# Fitting a helical minibinder to a CoA-binding domain

How can a small protein satisfy a surface that mixes oily side chains, positive charge and exposed backbone? Nonpolar groups need close-fitting cover, while polar groups need partners in exchange for the water they lose. That was the problem posed by a site on a CoA-binding domain-containing protein from Bacteroidota.

The target sequence was: MSKKTLVIGASTNPTRYSNMATHKLLEHKHEVELLGKQSGEVAGHTIKQSTEELSADFHTVTLYINSERQIEYFDYLVALHPQRVIFNPGTENPSLKLLLEKNGIQTLEACTLVLLATGQF

The starting binder, with 71 residues and three helices, was: SDQEQLEELLRELERMFLQRFKEFEREFYEAHPGASFDEMFESAEFLQFLADFFAMLDEAFRKGKAFVRSQ

Structure prediction before any mutation:
Amino acid sequence: MSKKTLVIGASTNPTRYSNMATHKLLEHKHEVELLGKQSGEVAGHTIKQSTEELSADFHTVTLYINSERQIEYFDYLVALHPQRVIFNPGTENPSLKLLLEKNGIQTLEACTLVLLATGQF
Amino acid sequence: SDQEQLEELLRELERMFLQRFKEFEREFYEAHPGASFDEMFESAEFLQFLADFFAMLDEAFRKGKAFVRSQ
Repeated sequence: MSKKTLVIGASTNPTRYSNMATHKLLEHKHEVELLGKQSGEVAGHTIKQSTEELSADFHTVTLYINSERQIEYFDYLVALHPQRVIFNPGTENPSLKLLLEKNGIQTLEACTLVLLATGQF
Repeated sequence: SDQEQLEELLRELERMFLQRFKEFEREFYEAHPGASFDEMFESAEFLQFLADFFAMLDEAFRKGKAFVRSQ
């Protein structure tokens, strides 16, 4: 079953690991939507620039932005109420982790690429 | 069981990635003081770190599959 996934920090740059994660998620047959600052596409999926353009229902959110840039998404993520939020290496945020868990949202500090490669996603 | 042992190995690989990334991050910023989050993740050093880790992961995965099949 697809785990519909929002990638926050999407990039058209193929050397960024959010770009690699998008390709790997699609390879594993997960639906994806992409949020990032710059417009463009990754594997035929448009990068959205605001949360109003996104679906209202995601299983997983995977974060590729640093803790400072995460601040504007705190309220959005609580309201979205995904089943889980993944903090990829370098994106750890204890304040957001506590807020999400307090609101019944699972959090995971892990590399999404490793989770996919090992079948743990 | 063999299945439980494989699952524990896979969890250890994720923990190993996080531990190795922490060391890489510390060394990178010592060598490149003032580098940004974006500069680190776009760096040749980070790409090499990923390539090296996934090469090791592929080898471990291959050995795990051969072991399970031999049981």

All structures and binding effects here, however plausible, were computed rather than measured. Each trial made replacements in the baseline, the best binder up to that point.

## Trial 1: E14L

We begin in the binder's first helix, where Glu14 lay against target Ala110, Cys111 and Val114 and hydrogen-bonded to the Cys111 backbone. Grafting E14L onto the baseline greatly loosened its predicted grip. No reliable bound structure emerged. Leucine's side chain cannot make that hydrogen bond, which may have mattered in this particular sequence.

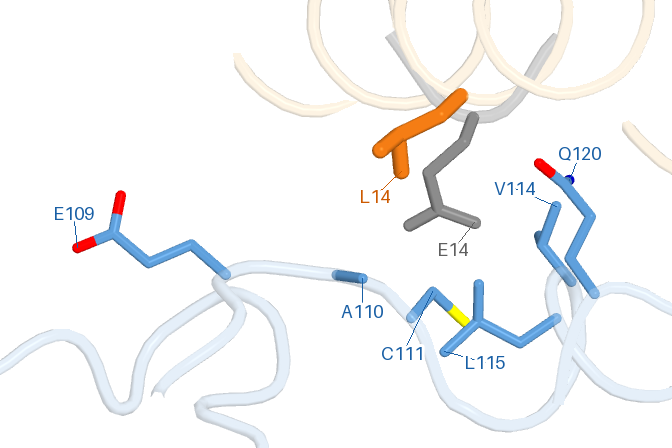
E14L overlaid on the earlier pose near target Ala110, Cys111 and Val114, with the old side chain gray, the new one orange and target residues blue. Only one of the repeated predictions is pictured each time, with dashes for its possible hydrogen bonds; the text goes by what most predictions agree on, which may be fewer bonds.

## Trial 2: D38E

Asp38, in the binder's second helix, formed salt bridges with target Arg16 and Arg69. The computed verdict on D38E was much weaker binding, and the complex could not be modelled with confidence. Glutamate keeps the charge but adds a methylene, so the position of the carboxylate probably mattered.

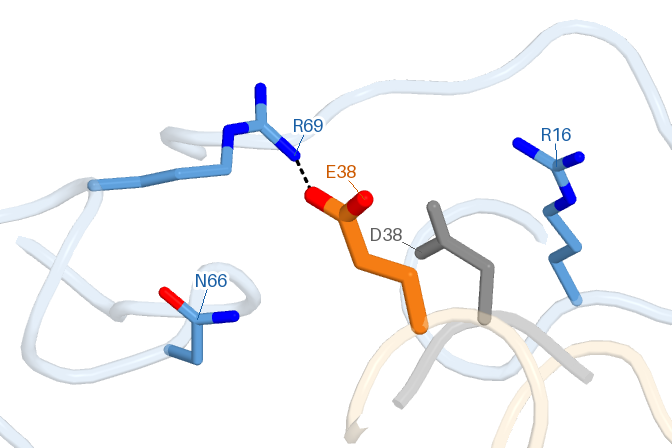
D38E beside target Arg16, Asn66 and Arg69.

## Trial 3: F46Y

In the binder's third helix, Phe46 rested against target Tyr17. The F46Y variant was predicted to bind far less avidly than the baseline. Its placement was uncertain, but one possibility is that the added hydroxyl lacked room or a polar partner.

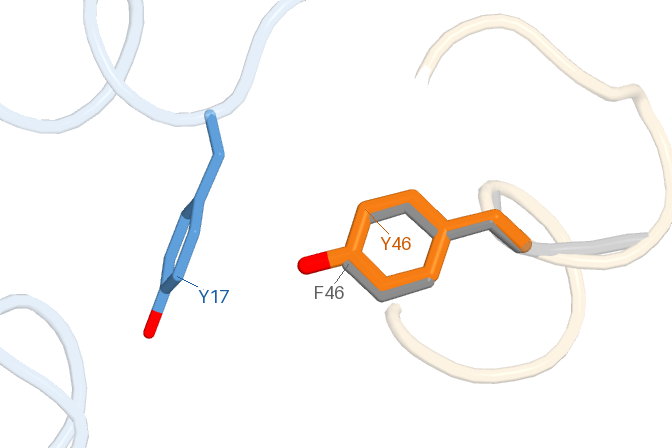
F46Y beside target Tyr17.

## Trial 4: L10K

Binder Leu10, in the first helix, touched target Thr118 and Gln120, with a backbone hydrogen bond to the latter. With L10K, binding was expected to be better, and this variant became the baseline.

Lysine kept those contacts and added a hydrogen bond to the Thr118 backbone, while binder Leu57 gained contact with target Ala117. A flexible chain with a charged tip may have suited these polar neighbours better than a branched hydrocarbon.

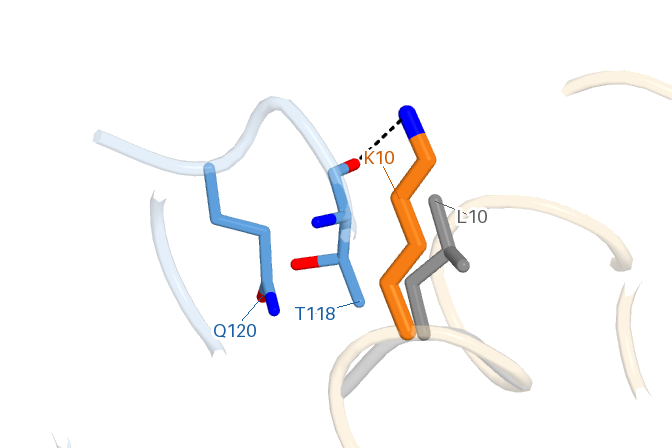
L10K beside target Thr118 and Gln120.

## Trial 5: L13Y+L18R+F41W

In the binder's first helix, Leu13 grazed target Val114 and Thr118, and Leu18 met target Ala110. In its second, Phe41 leaned on target Tyr17. Per the model, L13Y+L18R+F41W severely impaired recognition.

Tyr13 only brushed target Val114, Arg18 hydrogen-bonded to the backbone of target Glu109, and Trp41 reached target Tyr17, Tyr64 and Thr91. Binder Leu57 shifted from target Ala117 to Thr118. These contacts did not explain the loss, and no single replacement could be blamed.

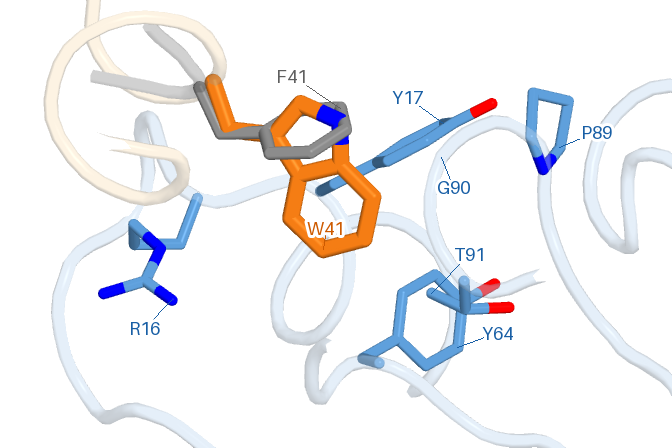
F41W among target Tyr17, Tyr64 and Thr91.

## Trial 6: E42L

Glu42, in the binder's second helix, lay along target Arg16 and formed a salt bridge with it. Introducing E42L sharply loosened the modelled grip and left no dependable complex. Leucine could offer the arginine a nonpolar surface but no opposite charge, which was the likely cost.

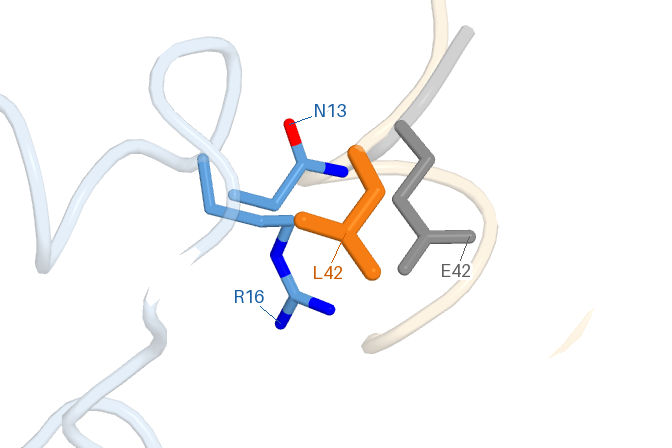
E42L overlaid on the earlier pose near target Asn13 and Arg16.

## Trial 7: R11M

Arg11, in the binder's first helix, made only glancing contact with target Gln120. For R11M, predicted binding held about steady, and the baseline stayed. Methionine also just skimmed Gln120, suggesting that the positive charge here contributed little.

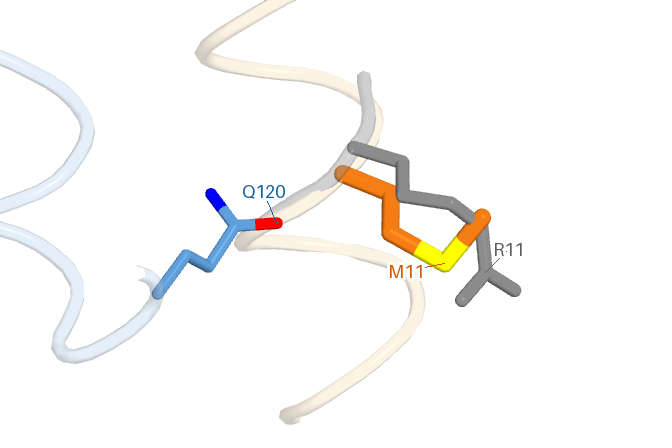
R11M beside target Gln120.

## Trial 8: R11Y

What about a ring in place of that same binder arginine, at the fringe of target Gln120? The R11Y variant was predicted to bind about as well as the baseline and was not kept. Tyrosine settled more fully against Gln120, but extra contact at this edge apparently counted for little.

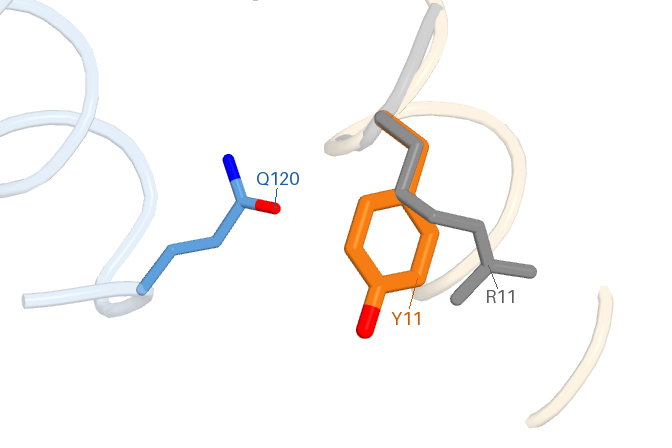
R11Y beside target Gln120.

## Trial 9: L18N+A55D+R62I

Binder Leu18 touched target Ala110, whereas Ala55 and Arg62, in the binder's third helix, had no lasting partners on the target. With L18N+A55D+R62I, binding was expected to be poorer.

Asn18 merely grazed target Glu92, and binder Leu57 lost target Ala117. Reduced nonpolar contact was a plausible cause, although the other replacements might have unsettled the binder's own helices.

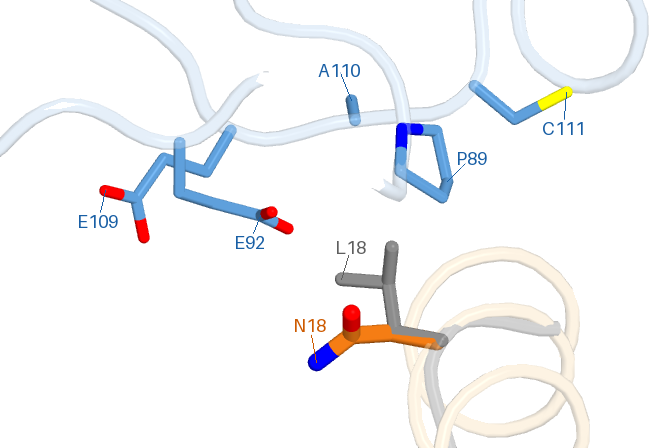
L18N near target Pro89, Glu92 and Ala110.

## Trial 10: F21H+E42Q+L50M

These replacements spanned all three binder helices. Phe21 covered target Pro89 and Gly90, Glu42 paired with target Arg16, and Leu50 touched target Tyr17 and Met20. In the model, F21H+E42Q+L50M badly impaired recognition, with no trustworthy bound arrangement. A more polar ring and a neutralized acid were both suspects, but their effects could not be separated from the methionine's.

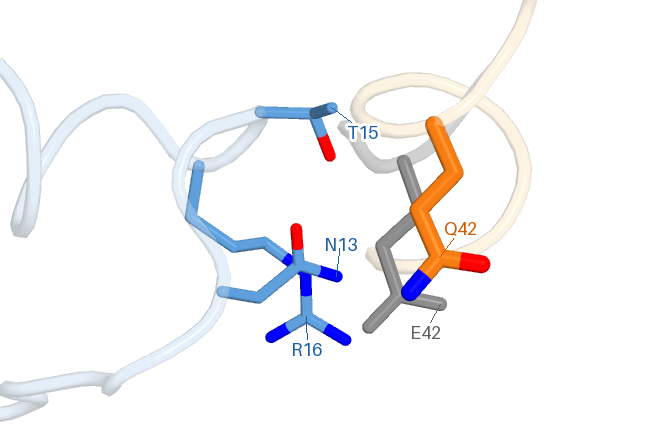
E42Q near target Asn13, Thr15 and Arg16.

## Trial 11: F17W+F21H+L57F

Phe17, in the binder's first helix, nestled among target Pro89, Cys111 and Val114. Binder Phe21 covered target Pro89 and Gly90, and binder Leu57 met target Ala117. Grafting on F17W+F21H+L57F greatly weakened the predicted grip, leaving the new contacts unresolved. The larger side chains may have crowded the interface, or histidine may have been too polar.

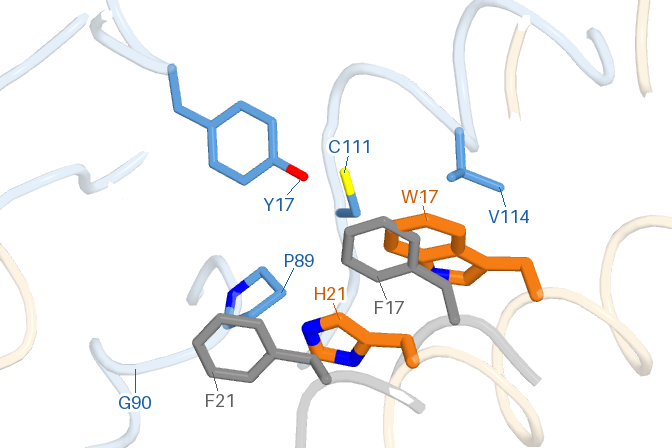
F17W+F21H near target Pro89, Gly90, Cys111 and Val114.

## Trial 12: K10L+R11K+F37M

Binder Lys10 engaged target Thr118 and Gln120, and binder Arg11 brushed Gln120. Phe37, in the binder's second helix, spread across target Tyr64, Ile65, Asn66, Gly90 and Thr91. The verdict on K10L+R11K+F37M was far worse predicted binding, without a credible docking geometry. Restoring leucine undid an earlier gain, and methionine perhaps filled the ring's space poorly, though neither effect was isolated here.

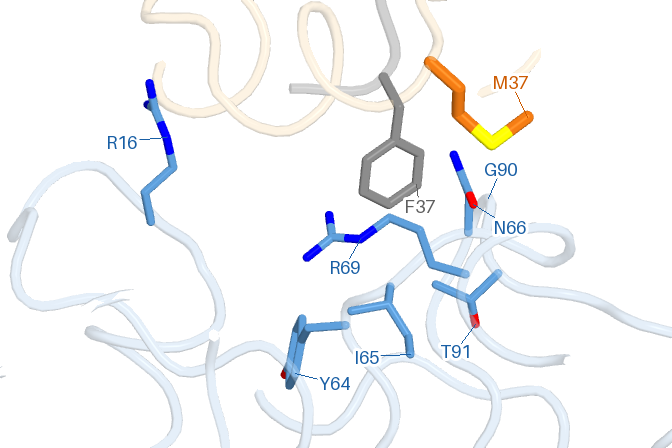
F37M among target Tyr64, Ile65, Asn66, Gly90 and Thr91.

## Trial 13: D38L

We return to binder Asp38, the partner of target Arg16 and Arg69. The D38L variant was predicted to bind far less avidly, and it could not be placed reliably. Since both leucine and glutamate fared badly, this position seemed to need negative charge on a short side chain.

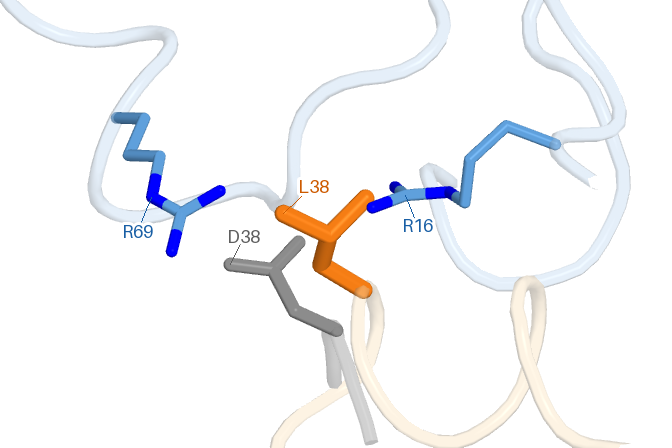
D38L overlaid on the earlier pose near target Arg16 and Arg69.

## Trial 14: F21E

Binder Phe21 laid its ring over target Pro89 and Gly90. With F21E, binding was expected to be much poorer, and no convincing complex appeared. Proline and glycine offer a ring a surface to lie against, whereas a carboxylate would probably have shed water there with little compensation.

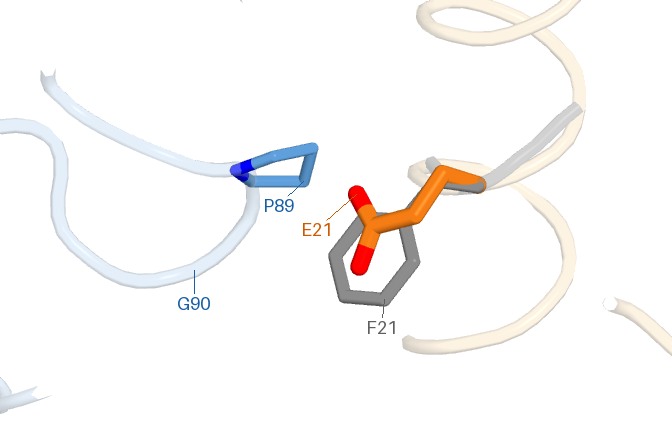
F21E overlaid on the earlier pose near target Pro89 and Gly90.

## Trial 15: K10H

Binder Lys10 touched and hydrogen-bonded to target Thr118 and Gln120. Per the model, K10H probably impaired recognition.

Histidine preserved the same local interactions, but binder Phe53 lost target Val114 and binder Leu57 lost target Ala117. Notice that the hydrogen bond to Thr118 was therefore unlikely to be lysine's whole advantage. Its charge or flexibility may also have counted.

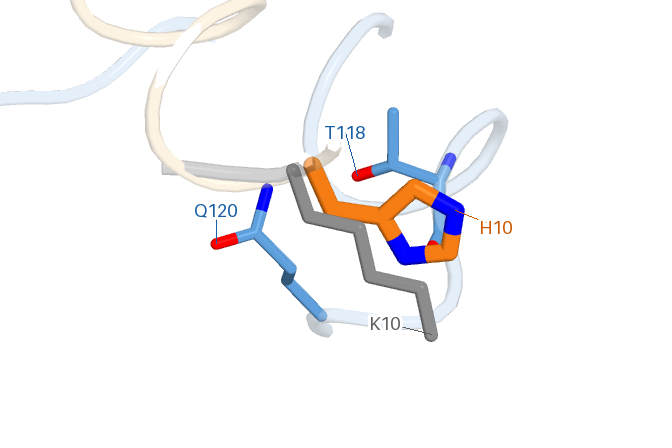
K10H beside target Thr118 and Gln120.

## Trial 16: F17D

Binder Phe17 occupied the patch formed by target Pro89, Cys111 and Val114. Putting F17D into the baseline drastically loosened its computed grip, and the binding geometry became uncertain. A short, charged aspartate presumably could neither cover this oily patch nor stay well hydrated against it.

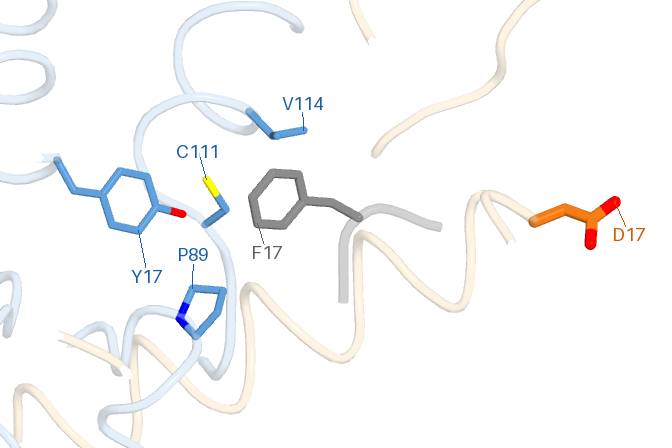
F17D overlaid on the earlier pose near target Pro89, Cys111 and Val114.

## Trial 17: F46Y

Binder Phe46, the neighbour of target Tyr17, was replaced again, now with Lys10 present. The computed verdict on F46Y was much weaker binding.

This time there was a structure to inspect. Tyr46 scarcely reached Tyr17, binder Glu14 lost a contact with target Leu115, and binder Phe53 lost target Val114. The hydroxyl may have disturbed the fit between the rings and shifted the wider interface.

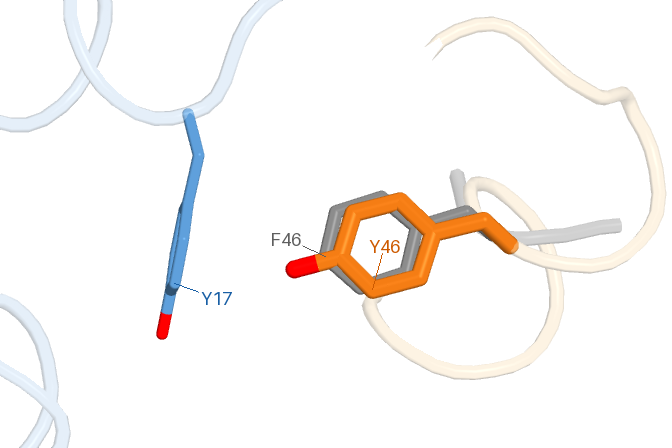
F46Y next to target Tyr17.

## Trial 18: F61L

Phe61, in the binder's third helix, rested on target Thr118. The F61L variant was predicted to bind more avidly, so F61L joined L10K in the baseline.

Leucine kept the Thr118 contact, and binder Leu57 moved from target Ala117 to Val114. Meanwhile, binder Leu50 lost target Tyr17 and binder Phe53 lost target Val114. The smaller side chain may have let the helix settle more comfortably, though the contacts alone did not explain the gain.

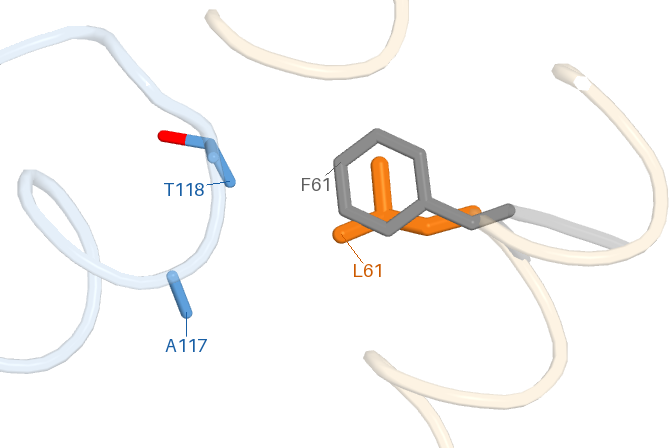
F61L beside target Ala117 and Thr118.

## Trial 19: D2P+E14L+S70N

Asp2 and Ser70, near the binder's ends, had no persistent contact with the target. Binder Glu14 touched target Ala110, Cys111, Val114 and Leu115 and hydrogen-bonded to the Cys111 backbone. With D2P+E14L+S70N, binding was expected to be better, and all three replacements were kept.

Leu14 gave up the hydrogen bond and lay against target Val114, Leu115 and Gln120, while binder Leu18 lost target Ala110. Recall that E14L alone had fared very badly in the starting binder. Nonpolar packing may have paid off once Lys10 and Leu61 were present, or the terminal replacements may have helped. No variant separated these explanations.

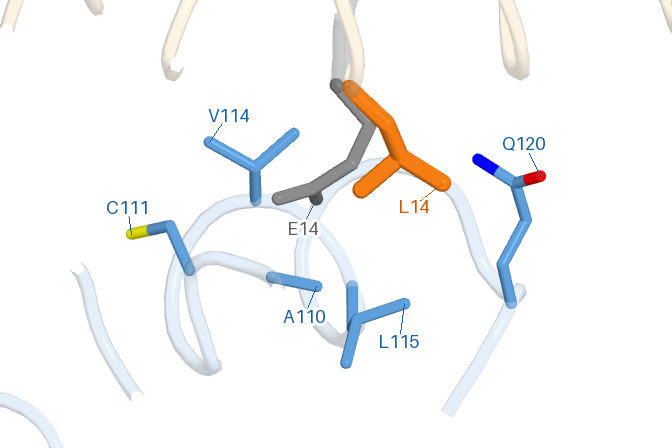
E14L near target Cys111, Val114, Leu115 and Gln120.

## L10K+F61L+D2P+E14L+S70N

The best design overall carried these five replacements. It had a confidently modelled interface and was predicted to bind far better than the start.

Its sequence was: SPQEQLEELKRELLRMFLQRFKEFEREFYEAHPGASFDEMFESAEFLQFLADFFAMLDEALRKGKAFVRNQ

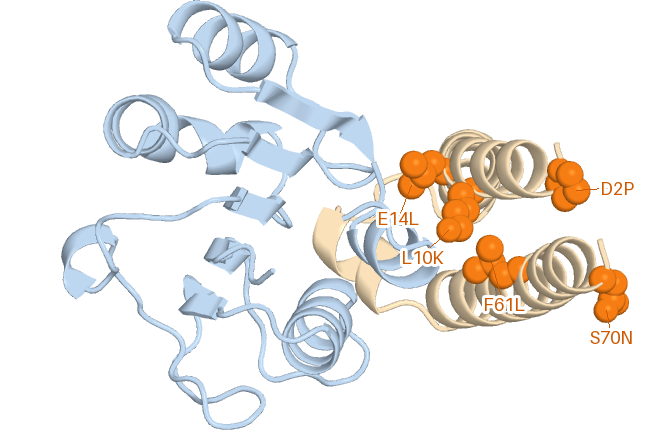
The final complex, with the target pale blue, the binder pale orange and side chains differing from the start as orange spheres.

## What this target wants from a binder

The predictions favored a nonpolar core built around the binder's phenylalanines. Phe17 and Phe21 covered the target surface around Pro89, Phe37 lay against target Tyr64, Ile65, Asn66 and Thr91, and Phe41 and Phe46 met target Tyr17. Single replacements supported binder positions 17, 21 and 46, whereas 37 and 41 changed only in combinations. Beside this core, the predictions favored acids facing target Arg16, with a short aspartate at binder position 38 and glutamate at 42.

Near target Thr118, the preferred binder residues were lysine over leucine or histidine at position 10, and leucine over phenylalanine at 61. Binder position 11 was tolerant, while leucine at 14 was favored only alongside other replacements.

The changes to avoid, by these predictions, were acids at binder positions 17 and 21, a hydroxyl on the ring at 46, a longer acid at 38, and loss of charge at 38 or 42. Added contacts alone did not guarantee better predicted binding.